# Nanobody swaps against an aminoglycoside acetyltransferase

An arginine that pairs with three binder aspartates at once marks the site where this nanobody is modelled on its target, an aminoglycoside 3-N-acetyltransferase from Halobacteria. All structures and binding outcomes here are computed, not measured.

Target sequence: MSLSQDELRAGLRGLGLESGSRVVVHSSLSSLGRIEGGAETVVSALLDAVGSDGTVAVPAFTRYDEPYDPDESPSMTGAVTEALRRRDGAVRSPHPTKSIAVIGPDADALVADHAPANSIGPGSPLHRLLDRDGRVLLLGVDHTANSAIHVAERLANVSYRDQTAWTETTIDGSIESVEVNRVHCSRGFEVVRPLADHAGIVSRGEIGRANARLLDGHALLSVVVELLEADPGALLCSVPDCDRCQYARERIADTD

Starting nanobody: EVQLLESGGGLVQPGGSLRLSCAASGRTDELNAMGWFRQAPGKGREFVATILWDVGTTYYGDSVKGRFTISRDNSKNTAYLQMNSLRAEDTAVYYCAAMRFVWDDVGDTDEVHYWGQGTQVTVSS

The two are predicted to dock like this:
């Protein structure tokens, strides 16, 4: 059986999205099961759930090895994000690899001044959304997809820093080289789940076949900052050859 | 847990073709991308190709653009790599890779959550 737009909207409302809500959505389309109209229907249901006064944002991240064009570059971060990015009325931030696509009355303010050195840190579009009472929706994904946690790494001032890379962007039709930050490894982020559950900040439900979690942005950032203050390595993954996490462990050890 | 079952490698003459397959099983509902990396003797793993699962967007390494094509069959949770116009330089062990989420770069081994066992491809006259 295919899920309809109305069924999706009802599930989103049941989870706690309301008219006027601001939400950043991390999603897996396939986790939902069959959807009438696919990703476009999911976007429509999200917009319907938050209403014309609400805001829907998605990470619309792109490759390092092709020039970024905010009008043309496809999103790597799921079919729902690509569908939202392509929707009339969407605006997209200028960060060459970590752009955010947004629909809503706040969109221009949220995407403005997305500096190459600050993809997902304090003052970035994602952080601005959370500062405006934004919520985080994990739709069929876990915290390893949760970009908001990178904001908390920077707020906690962990001793490991984002590395950088050179890429290209399109400015007025010309291709220019730019150095961007690369956010740290997210493979270890699901350690946040039991802490968020214990703090009572998670609204849970099923939407189609997917488990969904909706979290208040301020509360999520607080939980993760407290975790990092107690254990600066808490978010690092256990994969033996993860260069980013090895670097991070060395940086932490040097500051103790 | 996700398991990746690879097939399709072998010996082929220059200019020939091979098709690799990688079938994912287990908790596959959260996979965002599948693809291939390759490792020639004495070298690191080189990005070959990735396909985004829900969207179908494809990405290729510079050395294989125009010759290799990645595709998917979502009903079988299987990705395919069609390798045409093979060259001696394509000789390597090809590793299927799967990503739950892609946050930085589809061509970065740090984005890979699951690896296959590897399949030898040998291009020799």
């Amino acid at each position: 059986m295919s899920l309809s737009q109305d069924e999706l909207r009802a599930g989103l409302r049941g989870l706690g999205l309301e008219s006027g809500s601001r939400v950043v959505v991390h999603s897996s389309l396939s986790s939902l099961g069959r959807i009438e109209g696919g990703a476009e229907t999911v976007v429509s249901a999200l917009l319907d759930a938050v209403g014309s006064d609400g805001t829907v944002a998605v990470p619309a991240f792109t490759r390092y090895d092709e020039p970024y064009d905010p009008d043309e570059s496809p999103s790597m971060t799921g079919a729902v994000t690509e569908a939202l990015r392509r929707r009339d009325g969407a605006v997209r931030s200028p960060h060459p690899t970590k752009s955010i696509a947004v629909i809503g009355p706040d969109a221009d303010a949220l995407v403005a001044d997305h500096a190459p050195a600050n993809s997902i840190g304090p003052g970035s579009p994602l952080h601005r959304l959370l500062d405006r009472d934004g919520r985080v929706l994990l739709l069929g994904v876990d915290h390893t997809a949760n970009s908001a946690i990178h904001v908390a790494e920077r707020l906690a001032n962990v001793s490991y820093r984002d590395q950088t890379a050179w890429t290209e962007t399109t400015i007025d039709g010309s291709i220019e080289s730019v150095e961007v930050n690369r956010v740290h490894c997210s493979r270890g982020f699901e350690v946040v789940r039991p802490l968020a559950d214990h703090a009572g900040i998670v609204s849970r439900g099923e939407i189609g076949r997917a488990n969904a979690r909706l979290l208040d942005g301020h509360a999520l950032l607080s939980v993760v900052v407290e975790l990092l203050e107690a254990d600066p390595g808490a978010l690092l993954c256990s994969v033996p050859d993860c260069d980013r996490c090895q670097y991070a462990r060395e940086r932490i050890a040097d500051t103790d | 847990e996700v398991q990746l079952l690879e097939s399709g490698g072998g010996l082929v003459q220059p200019g020939g073709s091979l098709r690799l397959s990688c079938a994912a099983s287990g908790r596959t509902d959260e996979l965002n991308a599948m693809g291939w990396f390759r490792q020639a003797p004495g070298k690191g793993r080189e990005f070959v190709a990735t396909i985004l699962w829900d969207v179908g967007t494809t990405y290729y390494g510079d050395s294989v653009k125009g010759r290799f094509t990645i595709s998917r069959d979502n009903s079988k949770n299987t990705a395919y790599l069609q390798m045409n116009s093979l060259r001696a330089e394509d000789t390597a062990v090809y590793y299927c890779a799967a990503m739950r989420f892609v946050w930085d770069d589809v061509g970065d081994t740090d984005e890979v959550h699951y690896w296959g066992q590897g399949t030898q491809v040998t291009v020799s006259s």

Numbering runs sequentially along each chain and follows no antibody scheme. The arginine is the target's Arg244, and its starting partners are Asp104, Asp108 and Asp110 in CDR3, the nanobody's third binding loop. Every swap is made in the binder, on the running best, which at first is the starting design.

Trial 1. In the presence of D54G and T58V, both in CDR2, predicted binding is greatly diminished. Asp54 hydrogen-bonds to the backbone of target Leu29 and Ser30 and rests against Leu29 and Ala79, while Thr58 only grazes target Arg63. The variant cannot be placed reliably. Glycine has no side chain to make those bonds, a plausible cause, although neither swap is tested alone.

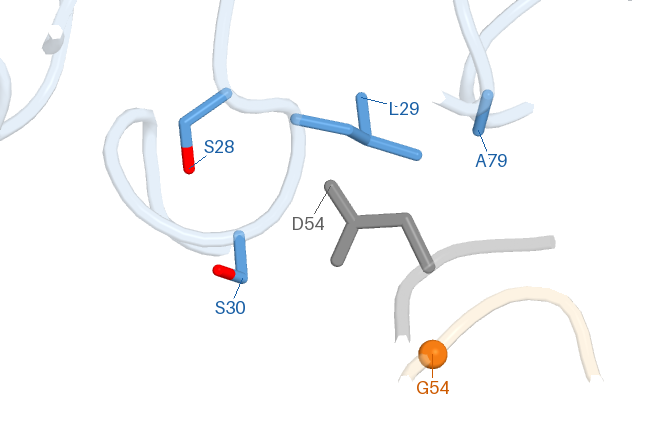
D54G near target Leu29, Ser30 and Ala79, with the old side chain gray, the new residue orange and target residues blue. These views use one predicted model apiece and draw its polar contacts as dashes; the text follows the consensus of the predictions, so the two can differ.

Trial 2. Grafting Y59I and R100T onto the running best loosens its predicted grip. Tyr59 in CDR2 lies against target Arg63, and Arg100 in CDR3 forms a salt bridge with target Asp142. No dependable structure emerges, but threonine cannot keep that charge pair and isoleucine lacks tyrosine's flat ring, so either loss may contribute.

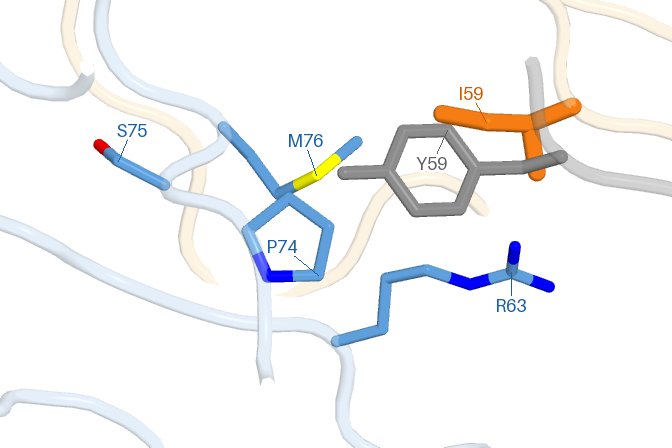
Y59I with target Arg63, Pro74, Ser75 and Met76.

Trial 3. In the calculations, E30N with D104W appears to compromise binding. Glu30 in CDR1 sits near the like charge of target Asp142. Asp104 hydrogen-bonds to target Tyr64 and pairs with Lys98, Arg182 and Arg244. The new contacts are uncertain, but a bulky indole in this polar network may cost more than neutralizing Glu30 saves.

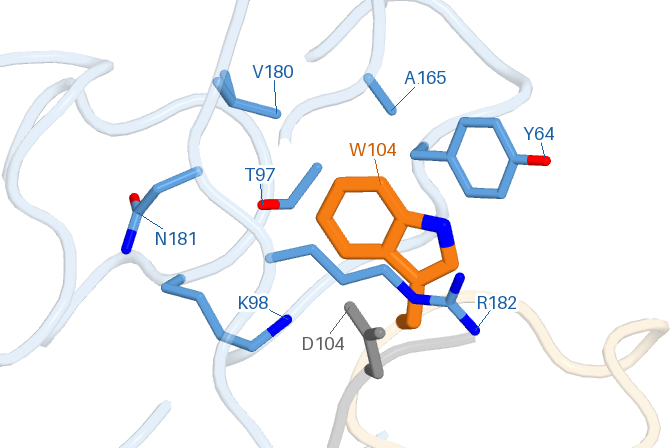
D104W with target Tyr64, Lys98 and Arg182.

Trial 4. With F101Q and H113W, both in CDR3, the modelled binder appears to bind far less tightly. Phe101 sits against target Val141 and Ala145, and His113 against target Arg187. Losing one ring or enlarging the other could spoil the fit, but there is no trustworthy pose to settle the matter.

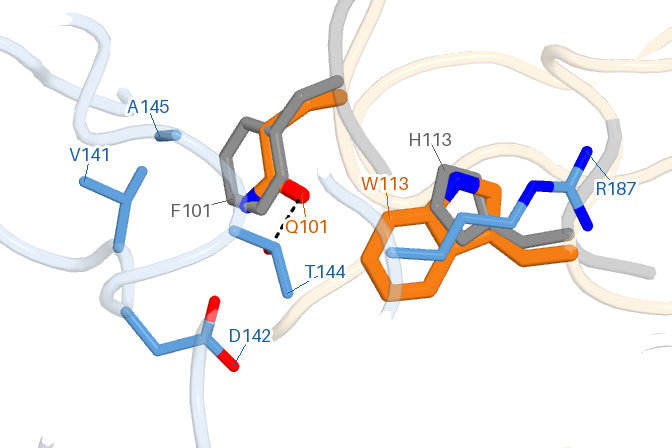
F101Q and H113W with target Val141, Ala145 and Arg187.

Trial 5. For the CDR3 mutant carrying V102S and D110F, predicted binding is sharply diminished. Val102 contacts target Met76, while Asp110 pairs with target Arg244 and hydrogen-bonds through its backbone to Arg187. The variant's placement is unresolved. Serine offers less nonpolar surface and phenylalanine has no charge, so both contacts probably suffer.

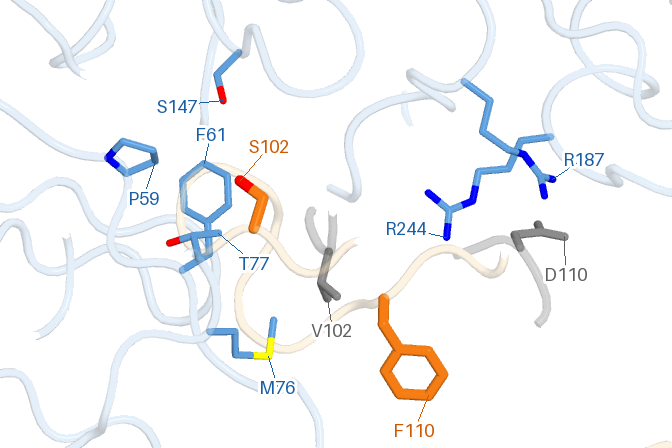
D110F and V102S, laid onto the earlier design's pose, with target Met76, Arg187 and Arg244.

Trial 6. With D29T and D108Q, the binder is expected to bind much less tightly. Asp29 in CDR1 uses its backbone to hydrogen-bond to target Ser28 and Ser30, and Asp108 pairs with target Arg182 and Arg244. Glutamine's inability to form salt bridges is a likely factor, though with no reliable structure D29T cannot be excluded.

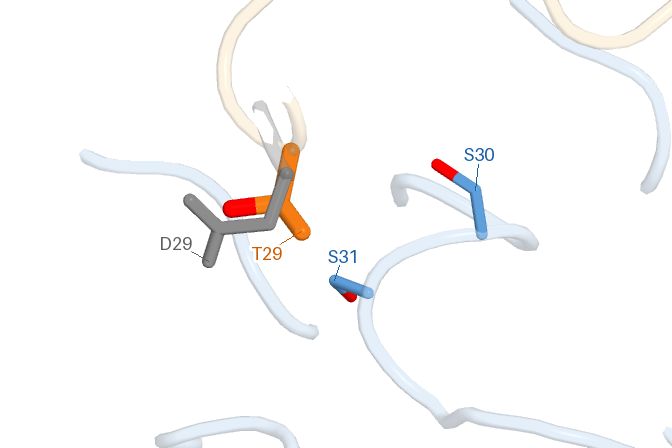
D29T with target Ser30 and Ser31.

Trial 7. In the presence of F101M and D104R, computed binding falls steeply. Methionine removes the ring beside target Val141 and Ala145, and arginine reverses the charge facing target Lys98, Arg182 and Arg244. Repulsion is a reasonable inference, though the variant finds no convincing pose. The starting design remains the running best.

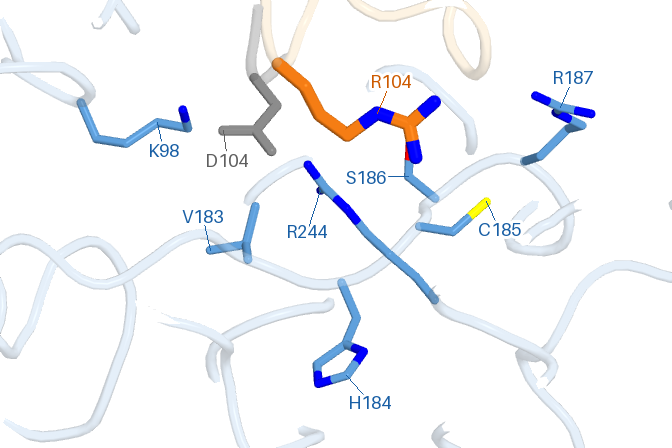
D104R with target Lys98, Arg187 and Arg244.

Trial 8. Grafting F101H and G107D onto the running best greatly improves its predicted grip. His101 gives up target Val141 but keeps Ala145 and hydrogen-bonds to both the side chain and backbone of Thr144. Gly107 has no lasting contact, whereas Asp107 pairs with target Arg63, despite the nearby like charge of Asp65. The binder's Asp105 also engages Arg63 and the backbone of target Tyr64. Both CDR3 swaps find polar partners, so either could explain the gain, and both are carried forward.

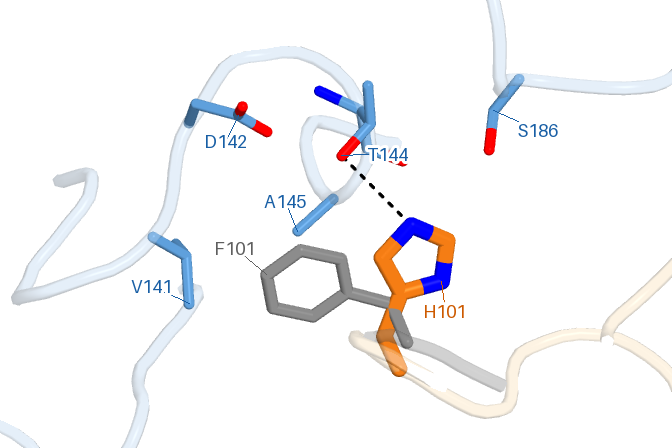
F101H with target Val141, Thr144 and Ala145.

Trial 9. In the calculations, W103E appears to boost binding. Trp103 in CDR3 nestles among target His26, Pro59, Phe61, Thr77 and Ala145. Glu103 keeps the Phe61 contact and its own backbone bond to target Lys98, touches His150 and Val183, and hydrogen-bonds to Ser147, His150 and Ser186. These polar side chains seem to suit a carboxylate well enough to repay the lost bulk. Elsewhere, binder Glu111 gains a salt bridge to target Arg244, while Asp54 loses its bond to target Ser30. The swap is kept.

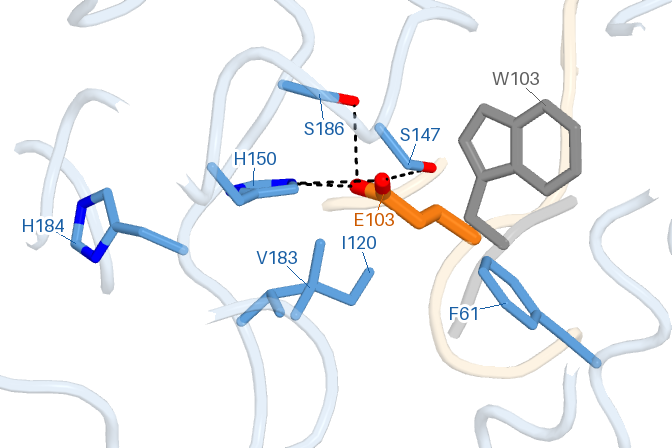
W103E with target Phe61, Ser147, His150 and Ser186.

Trial 10. With L52G and D104Y, the modelled binder appears to bind far less tightly. Leu52 in CDR2 covers target Met76, which glycine can hardly do, and tyrosine cannot reproduce the salt bridges of Asp104. Lost packing and crowding are both candidate causes, as the new arrangement is uncertain.

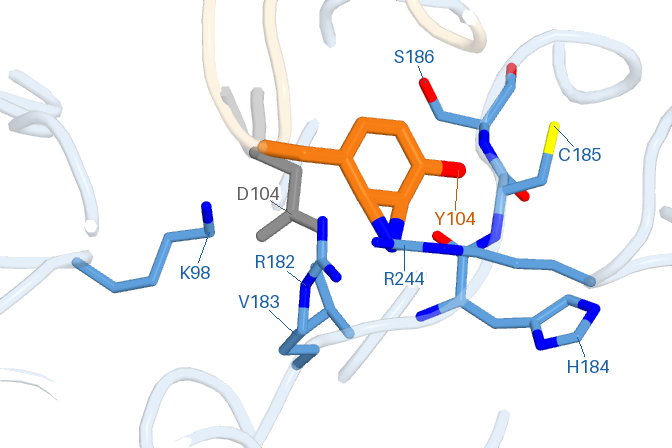
D104Y with target Lys98, Arg182 and Arg244.

Trial 11. For the mutant carrying V55L and R100K, predicted binding is enhanced. In the running best, Val55 of CDR2 touches only target Ala79, whereas the longer leucine also reaches Gly78 and Glu82. Lys100 preserves the salt bridge to target Asp142. Binder Asp54 regains its bond to target Ser30, while Asp29 and His101 each lose a hydrogen bond. Broader packing may explain the gain, but the swaps are not separated. Both join the running best.

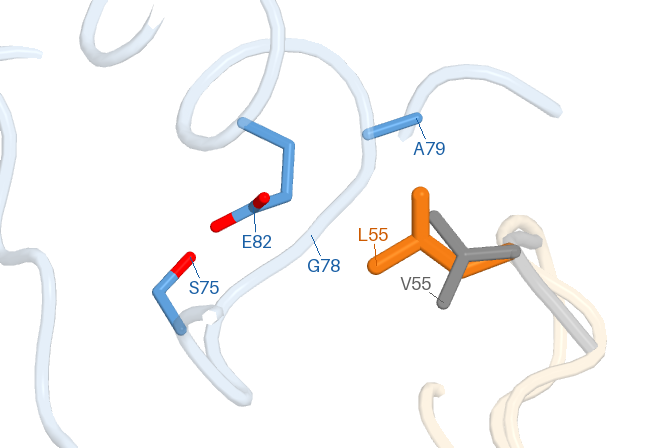
V55L with target Gly78, Ala79 and Glu82.

Trial 12. With N32Q and D104Q, the binder is expected to bind about as tightly. Asn32 in CDR1 only brushes target Met76 and Gly78, while Gln32 settles against Thr77. Gln104 loses the salt bridges but hydrogen-bonds to target Tyr64, Lys98 and the backbone of Val183, and binder Asp108 picks up target Arg244. These gains may offset the lost charge, which suggests that it is replaceable in this setting. Neither swap is kept.

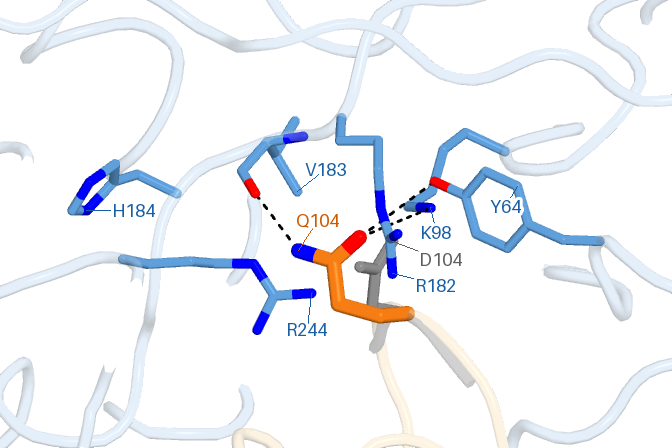
D104Q with target Tyr64, Lys98, Val183 and Arg244.

Trial 13. In the presence of H101W, predicted binding is diminished. Tryptophan retains histidine's contacts with target Thr144 and Ala145 and adds Thr77 and Val141, so local contacts do not explain the decline. The larger ring may shift the binder, since its Asp29 loses target Ser28 and Ser31 and its Asp105 no longer rests against target Arg63. His101 stays.

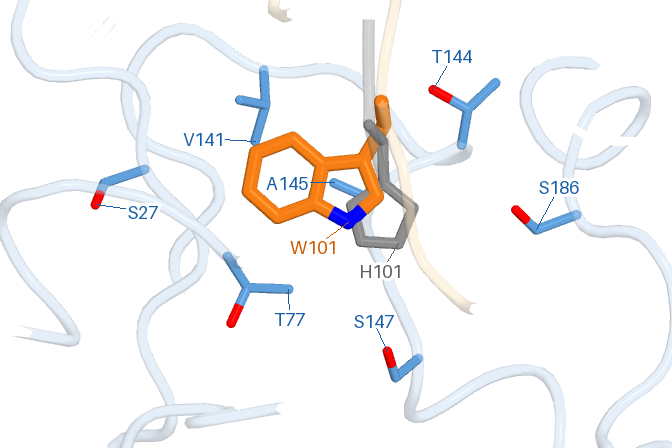
H101W with target Thr77, Val141, Thr144 and Ala145.

Trial 14. Grafting D108E onto the running best leaves its predicted grip essentially unchanged. Either acid pairs with target Arg182, so the extra length seems tolerated, although binder Asp110 loses a salt bridge to target Arg187. Asp108 stays.

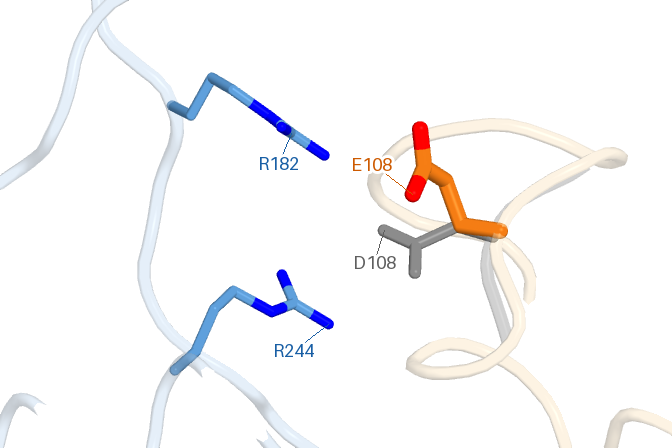
D108E with target Arg182 and Arg244.

The overall best is the design from trial 11, which carries V55L, R100K, F101H, W103E and G107D and is predicted to bind far better than the start.

Final nanobody: EVQLLESGGGLVQPGGSLRLSCAASGRTDELNAMGWFRQAPGKGREFVATILWDLGTTYYGDSVKGRFTISRDNSKNTAYLQMNSLRAEDTAVYYCAAMKHVEDDVDDTDEVHYWGQGTQVTVSS

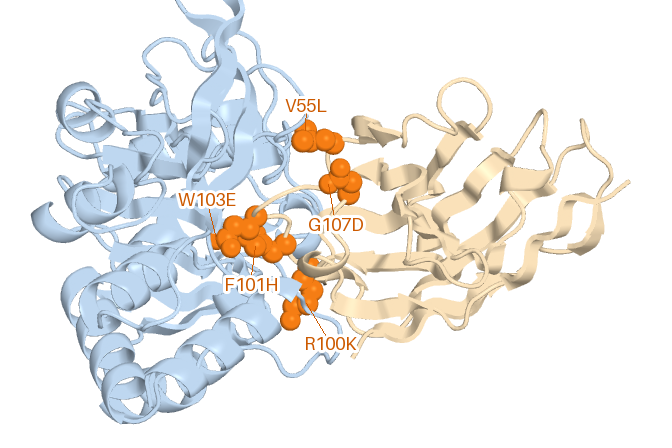
The final complex, with the target pale blue, the binder pale orange and the side chains that differ from the start as orange spheres.

The predictions favor an acidic CDR3 spread across the target's basic residues: binder Asp105 and Asp107 facing Arg63, either acid at 108 facing Arg182, and Asp110 facing Arg187 and Arg244. They prefer glutamate to tryptophan at binder position 103, among the target's hydrogen-bond donors. Position 101 suits histidine's modest polar ring, and 104 suits aspartate, with glutamine tolerated alongside N32Q.

Judging from paired swaps, the predictions also favor a positive charge at binder position 100, leucine at 55, aspartate at 54, and nonpolar side chains at 52 and 102 against target Met76. They argue against tryptophan at 101 and, again only from pairs, against aromatic or positive residues at 104, glycine at 52 or 54, and removing the charge at 108 or 110.